# Side-chain choices for a minibinder against ureidoglycolate hydrolase

This site on ureidoglycolate hydrolase, from a Deltaproteobacteria bacterium, posed a problem of mixed chemistry. Aromatic and aliphatic side chains, many of them on loops, lay among arginines, glutamates and a lysine. A binder had to cover the greasy surface while accommodating charges of both signs around it.

Target sequence: MKIEKYPCMNLSQLPSELGQAVIRPSGEPTFKADILSYWDGIGTWQISGETGIGWFELNRRPFLGEEVERHALTPEALLCFEGAAACLVGKAKDPDTLNEGDFRAFHLEAGQGIIFPPGVWHALPFPVTEKAVFWVIFRKGTAQGDLQAVNVRQNRNFEFQIVF

Starting minibinder, 92 residues: MKVKFILVDGNSLLVFLEDDPYLDFRIKKGKAEAVLLVDGEVYDLKMKIDEDFDINDEDDREDLYEDAIEAYEESVDGDFDYDNFRVRRRKR

Predicted structure:
């Protein structure tokens, strides 16, 4: 059994083909007044049908995983608002070509997120705090009707480990 | 095994080691439970500790993880049950 190790990288290093990094804005706000600063469009995604917000709580577990998933019909915003976690993200043309070289790992902490394009593979986040909590914003019903999962240990003979 | 860095969060302690092993402790009154990941194998550790153990004290943390590493290194096939320590390799 091969263990593929993925160093957890800063979210600012997220390649655009894997998604949009949602981070604290810098530079001039779109709108500024005495009581507020507003940065428009720090992340954008287009959802067909009804948009839903999910609540996602994860407890820390071993930084070793074997399953990745994707959604074909919707982008997905994964927005951390409590704790911090590592997120494994990857892109492949189809499930039959998915391999260990397609993935990278990124750090998310409260106030940060990733917006995955449709079809981008990701693992459930790995909290580095005792617990991490996220909003998930994608097409309502996606978890039930638009989920493709692959167990890479069983089907590609490798596991993934997040390393720090 | 050499410590790379440590994270403390409440009563949990992550100890990252060079070459990617790590220990993940949960501290309770008089005991610690930990997960060790080494070369893709997960081990569960349990040990008794002083009831006055202070997770915010550097020496207490060091005593804990050095003892855990030693127990793992003395284990046979990831199985060790001696005095106040228990190590078990998790089946997968």
């Amino acid at each position: 059994m091969k263990i593929e190790k993925y160093p957890c990288m800063n979210l600012s290093q997220l390649p655009s083909e894997l998604g949009q990094a949602v981070i604290r804005p810098s530079g001039e706000p779109t709108f500024k007044a005495d009581i507020l600063s507003y940065w428009d469009g720090i992340g954008t995604w287009q959802i067909s049908g009804e948009t839903g917000i999910g609540w996602f709580e994860l407890n820390r577990r071993p930084f070793l995983g074997e399953e990745v998933e994707r959604h074909a019909l919707t982008p997905e915003a994964l927005l951390c608002f409590e704790g911090a976690a590592a997120c494994l993200v990857g892109k492949a043309k189809d499930p039959d070509t998915l391999n260990e070289g397609d993935f990278r790992a990124f750090h998310l902490e409260a106030g940060q997120g990733i917006i995955f394009p449709p079809g981008v593979w990701h693992a459930l986040p790995f909290p580095v705090t005792e617990k991490a909590v996220f909003w998930v914003i994608f097409r309502k019903g996606t978890a039930q009707g638009d989920l493709q999962a692959v167990n890479v240990r069983q089907n590609r003979n490798f596991e993934f480990q997040i390393v720090f | 095994m050499k410590v790379k860095f440590i994270l403390v969060d409440g009563n949990s302690l992550l100890v990252f080691l060079e070459d990617d092993p790590y220990l993940d402790f949960r501290i309770k009154k008089g005991k610690a439970e930990a997960v060790l990941l080494v070369d893709g194998e997960v081990y569960d550790l349990k040990m008794k500790i002083d009831e006055d153990f202070d997770i915010n004290d550097e020496d207490d943390r060091e005593d804990l993880y050095e003892d855990a590493i030693e127990a793992y290194e003395e284990s046979v096939d990831g199985d060790f049950d001696y005095d106040n320590f228990r190590v078990r390799r998790r089946k997968r």

All structures and outcomes here were computed rather than measured, and real binding may differ. Each design was made from the best one so far, called the incumbent, and compared with it.

## 1. F16W

Following F16W, predicted affinity fell far below that of the starting design. Phe16, on the binder's second strand, had rested against the target's Phe63 and Phe164. Tryptophan kept both and reached the target's Val163, while binder Leu7 and Tyr22 gained packing elsewhere. The added contacts did not explain the loss, though the larger ring may have fitted less comfortably.

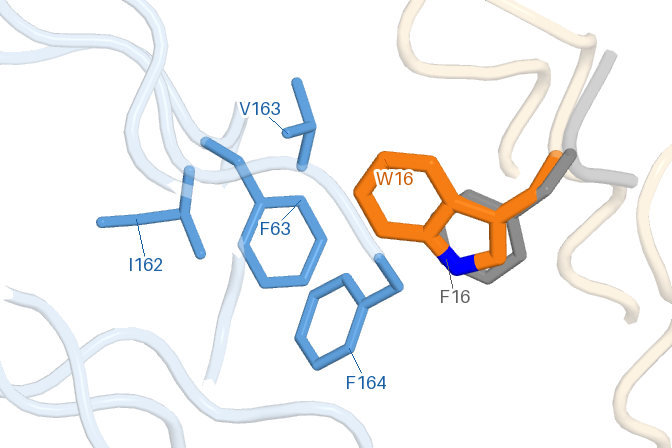
F16W beside target Phe63, Val163 and Phe164, with the old side chain in gray, the new one in orange and target residues in blue. In every panel, a dashed line is a polar contact in that particular model; the description keeps to bonds found in a majority of the models.

## 2. K4Q

Placed in the incumbent, K4Q seemed unfavorable to predicted binding. Lys4, on the binder's first strand, had donated a hydrogen bond to the backbone of target Phe164. Glutamine, shorter and uncharged, made no lasting contact, which plausibly accounted for the decline.

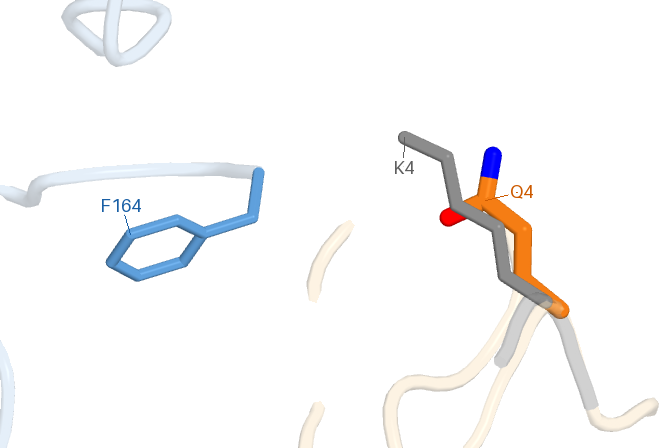
K4Q and target Phe164.

## 3. F5Y, D24R, L37F and R92K

The combination of F5Y, D24R, L37F and R92K was flagged as probably far looser than the incumbent, and the prediction could not place it reliably. Previously, binder Phe5 had touched target Phe164, and binder Leu37 had lain against target Leu64 and Gln161. The binder's Asp24 and Arg92 had formed salt bridges with the target's Arg60 and Glu159, respectively. D24R would have set one positive charge against another, but this design could not separate that effect from the rest.

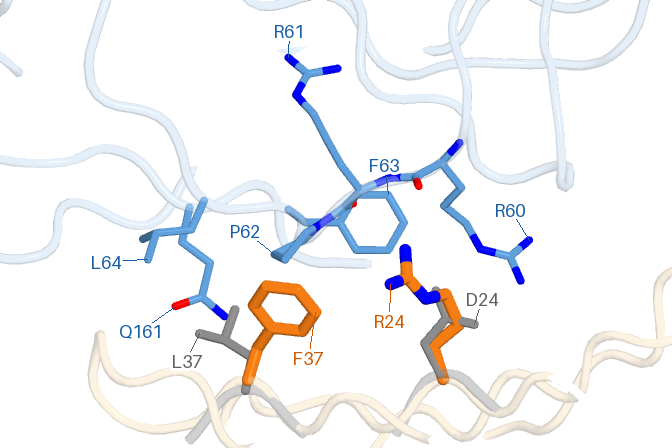
L37F and D24R laid onto the earlier design's pose, near target Arg60, Phe63, Leu64 and Gln161.

## 4. R90S

With R90S, the modelled complex seemed more loosely bound. Arg90, in a loop near the binder's end, had only grazed target Pro62, and serine made no persistent contact. So faint an interaction offered little explanation for the result.

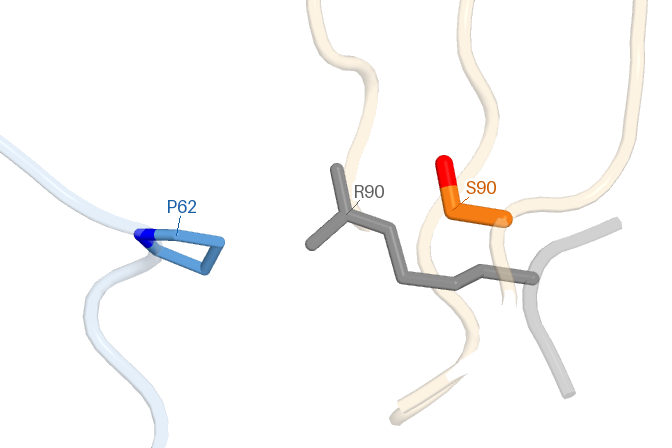
R90S and target Pro62.

## 5. K4D, L13M, R26K and R92S

The variant carrying K4D, L13M, R26K and R92S was predicted to bind worse. Binder position 4 lost its hydrogen bond to target Phe164, and positions 26 and 92 lost their salt bridges to target Glu130 and Glu159. Binder Met13, like the leucine before it, only brushed target Arg60. The backbone hydrogen bond from binder Asp20 to target Gln161 also disappeared. The loss of polar pairings was a likely cause, although no single substitution could be blamed.

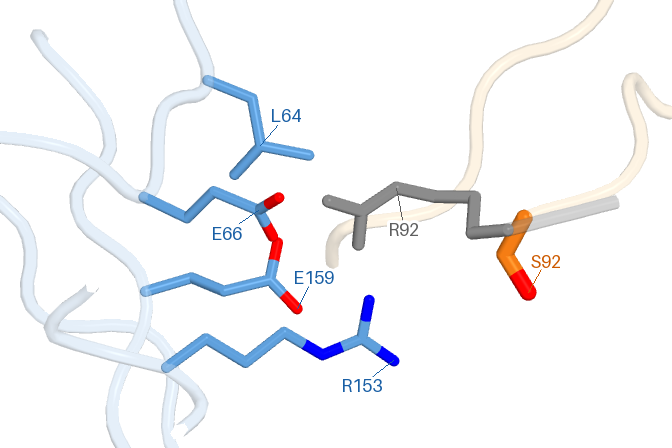
R92S with target Leu64, Glu66, Arg153 and Glu159.

## 6. V42I

After V42I, computed affinity increased, and this design became the incumbent. Both valine and isoleucine, on the binder's fifth strand, sat against target Pro62. Isoleucine kept the beta branching that suits a strand and added one carbon, which may have covered the nonpolar proline ring more fully.

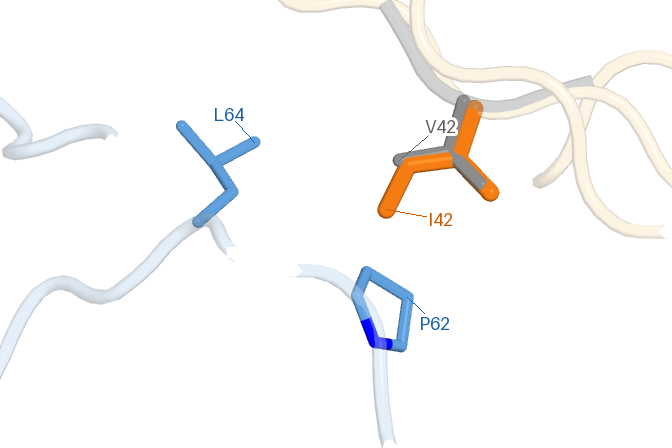
V42I with target Pro62 and Leu64.

## 7. Y22Q

Added to the incumbent, Y22Q appeared favorable to modelled binding and was carried forward with V42I. Tyr22, on the binder's third strand, had leaned on target Phe63 and hydrogen-bonded to its backbone. Glutamine bonded instead to the backbone of target Ile162.

Contacts shifted elsewhere too. Binder Leu7 settled against target Val128 and Thr129, while binder Lys4 and Asp20 lost their hydrogen bonds to target Phe164 and Gln161, and binder Ser12 left target Glu130. Removing the bulky ring may have let the sheet seat itself better, despite those losses.

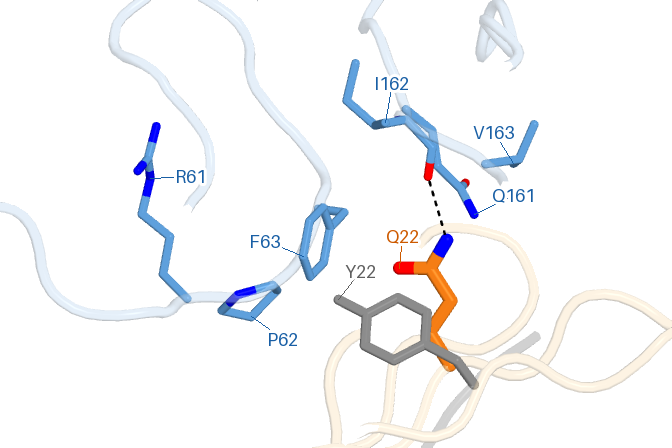
Y22Q with target Pro62, Phe63, Gln161 and Ile162.

## 8. L13D, F16I, F25Q and D39M

Together, L13D, F16I, F25Q and D39M were marked in the prediction as probably much looser than the incumbent, with no dependable binding arrangement. Binder Leu13 and Phe25 had only skimmed target Arg60, as binder Asp39 had target Ile3. F16I removed the ring that met target Phe63 and Phe164. Either that loss or the new polar residues on the binder's strands could have been responsible.

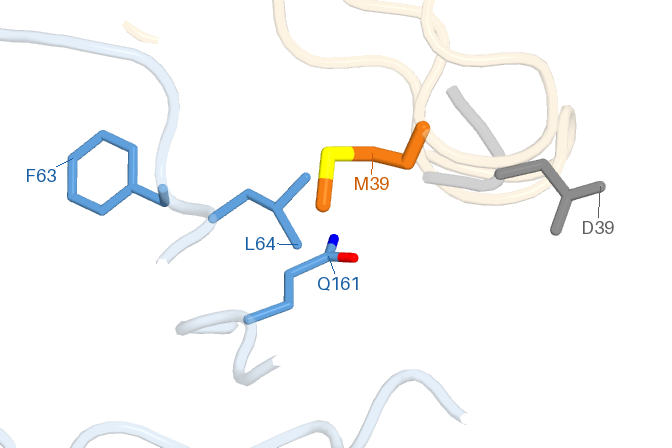
D39M laid onto the earlier design's pose, with target Phe63, Leu64 and Gln161.

## 9. D24G

With D24G, the computed complex seemed far more loosely bound. Asp24, on the binder's third strand, had lain against target Arg60 and formed a salt bridge with it. With glycine there, the binder could no longer be positioned with confidence. The missing carboxylate was the simplest explanation, although glycine's flexibility could also have weakened the strand.

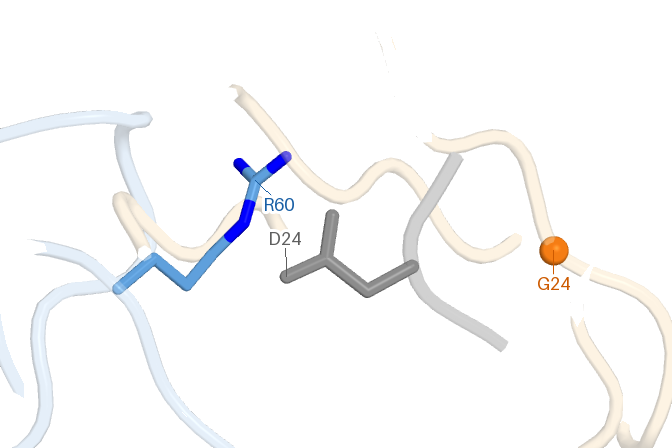
D24G laid onto the earlier design's pose, with target Arg60.

## 10. L37V

The L37V variant was expected to bind worse than the incumbent. Leu37, on the binder's fourth strand, had reached target Leu64 and Gln161, whereas valine met target Pro62 instead. Binder Lys4 regained its hydrogen bond to target Phe164, but this apparently did not make up for the shorter reach.

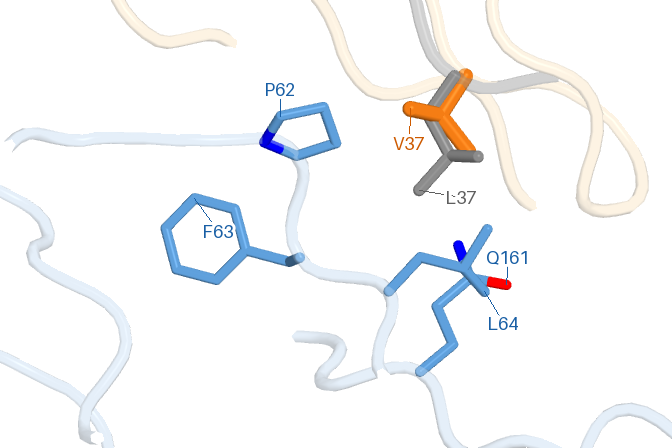
L37V with target Pro62, Phe63, Leu64 and Gln161.

## 11. D9L, D24Y, L37F and D39E

Following D9L, D24Y, L37F and D39E, predicted affinity dropped steeply, and no trustworthy placement emerged. Binder Asp9 had touched target Thr129 and hydrogen-bonded to the backbone of target Glu130, and leucine offered no polar side chain for that surface. D24Y removed the charge facing target Arg60, L37F added bulk beside target Leu64, and D39E lengthened a loop residue at the fringe of the interface. Given the result with D24G, losing Asp24 was one reasonable suspect among several.

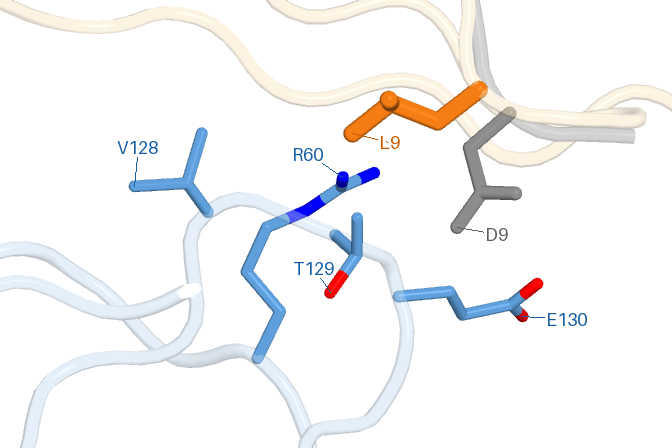
D9L laid onto the earlier design's pose, with target Arg60, Val128, Thr129 and Glu130.

## 12. L37F

On its own in the incumbent, L37F seemed strongly unfavorable to predicted binding. Phenylalanine contacted target Leu64 and Gln161, just as leucine had. Binder Gln22 gained a hydrogen bond to the backbone of target Phe63, while binder Arg92 lost a salt bridge to target Glu66. Since the smaller valine had also fared worse, the site appeared to prefer leucine's size and shape. L37F may therefore have contributed to the results of designs 3 and 11.

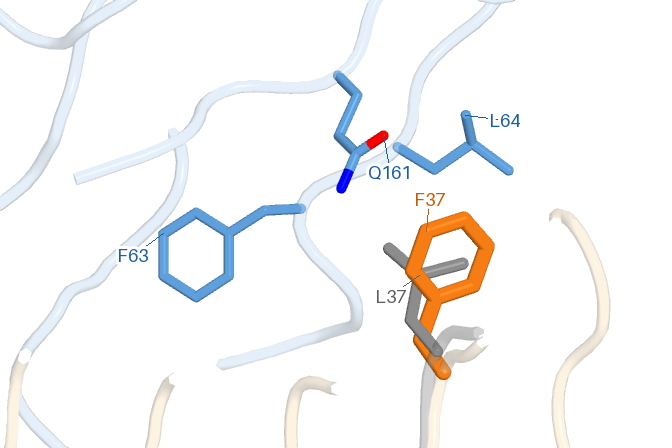
L37F with target Phe63, Leu64 and Gln161.

## 13. N84D

N84D registered as probably indistinguishable from the incumbent in computed binding, and it was not kept. Neither asparagine nor aspartate at this binder loop position engaged the target, so the new charge presumably mattered little. The hydrogen bond from binder Lys4 to target Phe164 returned without evident benefit.

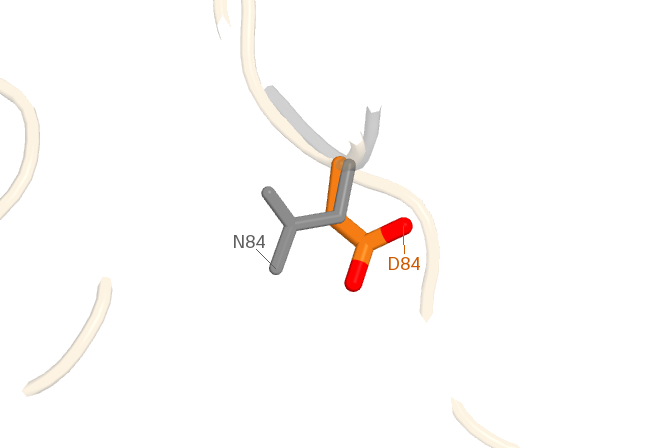
N84D, with no target residue near enough to be drawn.

## 14. Q22V, V35T, M47R and K91R

With Q22V, V35T, M47R and K91R, the modelled complex seemed more tightly bound, and all four passed into the new incumbent. Binder Val22 exchanged glutamine's hydrogen bond to target Ile162 for nonpolar contact with target Phe63. Binder position 35 still only grazed target Pro62, and positions 47 and 91 had no stable target contact before or after.

Binder Lys4 and Asp20 recovered their hydrogen bonds to target Phe164 and Gln161, and Asp20 also met target Val163, while binder Leu7 withdrew from target Val128 and Thr129. A compact, strand-favoring valine may have covered Phe63 without tyrosine's bulk, but its contribution was never isolated.

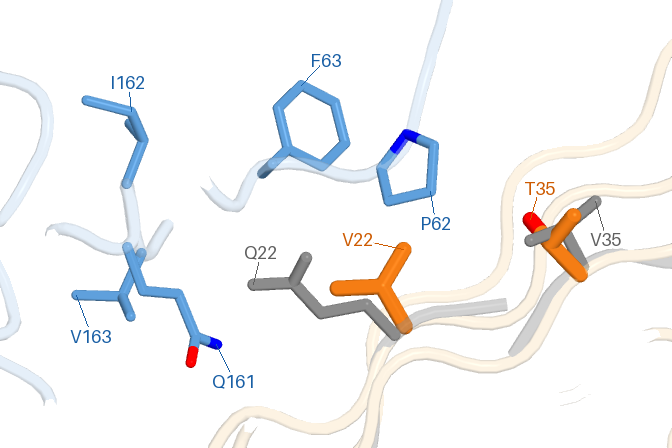
Q22V and V35T with target Pro62, Phe63, Gln161, Ile162 and Val163.

## 15. R26K, I42V, K48E and S75A

The variant with R26K, I42V, K48E and S75A was predicted to bind less well. Arg26, on the binder's third strand, had lain along target Glu130 in a salt bridge, but lysine hardly reached that residue. Lysine had missed this pairing in design 5 too, suggesting that arginine's longer, forked side chain mattered beyond its charge. I42V undid the earlier gain at target Pro62, while binder positions 48 and 75 stayed out of contact. Either of the first two substitutions could have explained the decline.

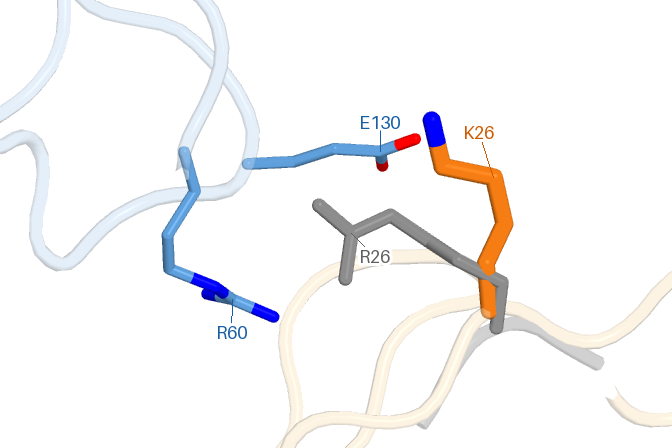
R26K with target Arg60 and Glu130.

## 16. G10K

After G10K, expected affinity decreased sharply relative to the incumbent. Neither residue at this binder loop position held a target contact. However, neighboring Asp9 lost its hold on target Thr129 and Glu130, and binder Phe5 left target Phe164. New contacts from binder Val8 to target Arg60 and Thr129, and from binder Arg92 to target Arg153, did not compensate. Glycine tolerates backbone angles that other residues resist, so lysine may have reshaped the turn.

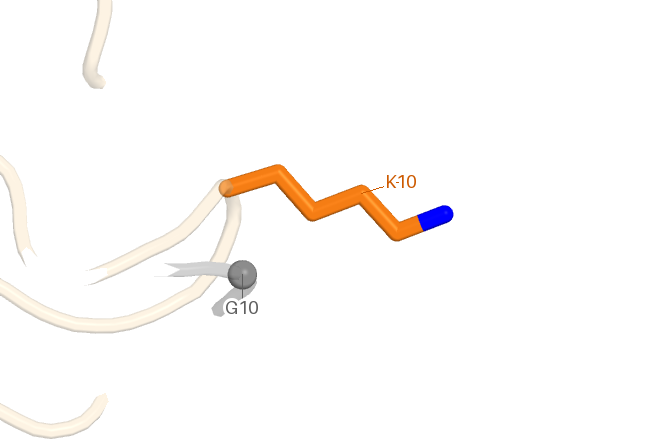
G10K, with no target residue close enough to be shown.

## The resulting binder

Design 14 was the best overall, with a confidently modelled interface and far better predicted binding than the start. It differed from the starting design by Y22V, V35T, V42I, M47R and K91R.

Final sequence: MKVKFILVDGNSLLVFLEDDPVLDFRIKKGKAEATLLVDGEIYDLKRKIDEDFDINDEDDREDLYEDAIEAYEESVDGDFDYDNFRVRRRRR

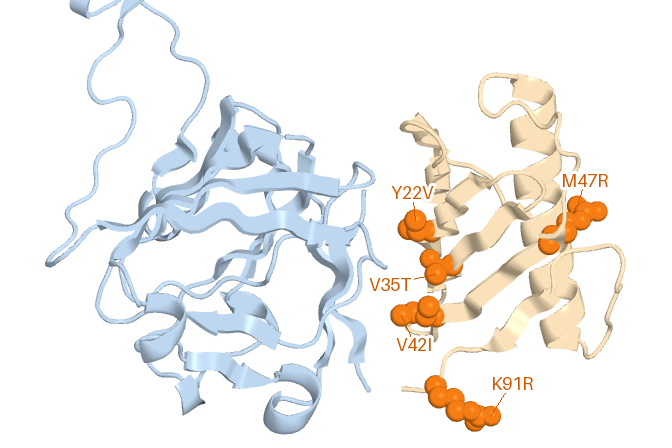
The whole final complex, with the target in pale blue, the binder in pale orange and the side chains that differ from the start as orange spheres.

## What this target wanted from a binder

The predictions favored closely sized nonpolar side chains over the target's Pro62, Phe63, Leu64 and Phe164. On the binder, that meant phenylalanine at 16, leucine at 37 and isoleucine at 42. Position 22 did better with something smaller than tyrosine, and held valine in the best design. Binder Phe5 and Leu14 completed this surface, though neither was varied alone.

Around that patch, they favored matched polar partners: binder Asp24 for target Arg60, Arg26 for target Glu130, Arg92 for target Glu66 and Glu159, and Asp20 for target Lys5. Of these, only Asp24 was tested singly. Binder Asp9 and Lys4 added hydrogen bonds to the target's backbone, although the bond from Lys4 did not consistently track the outcomes.

The predictions argued against tryptophan at 16, valine or phenylalanine at 37, glutamine at 4 and removal of the acid at 24. They also favored keeping binder Gly10 and Arg90, whose substitution lowered modelled binding even though they had little or no direct contact with the target.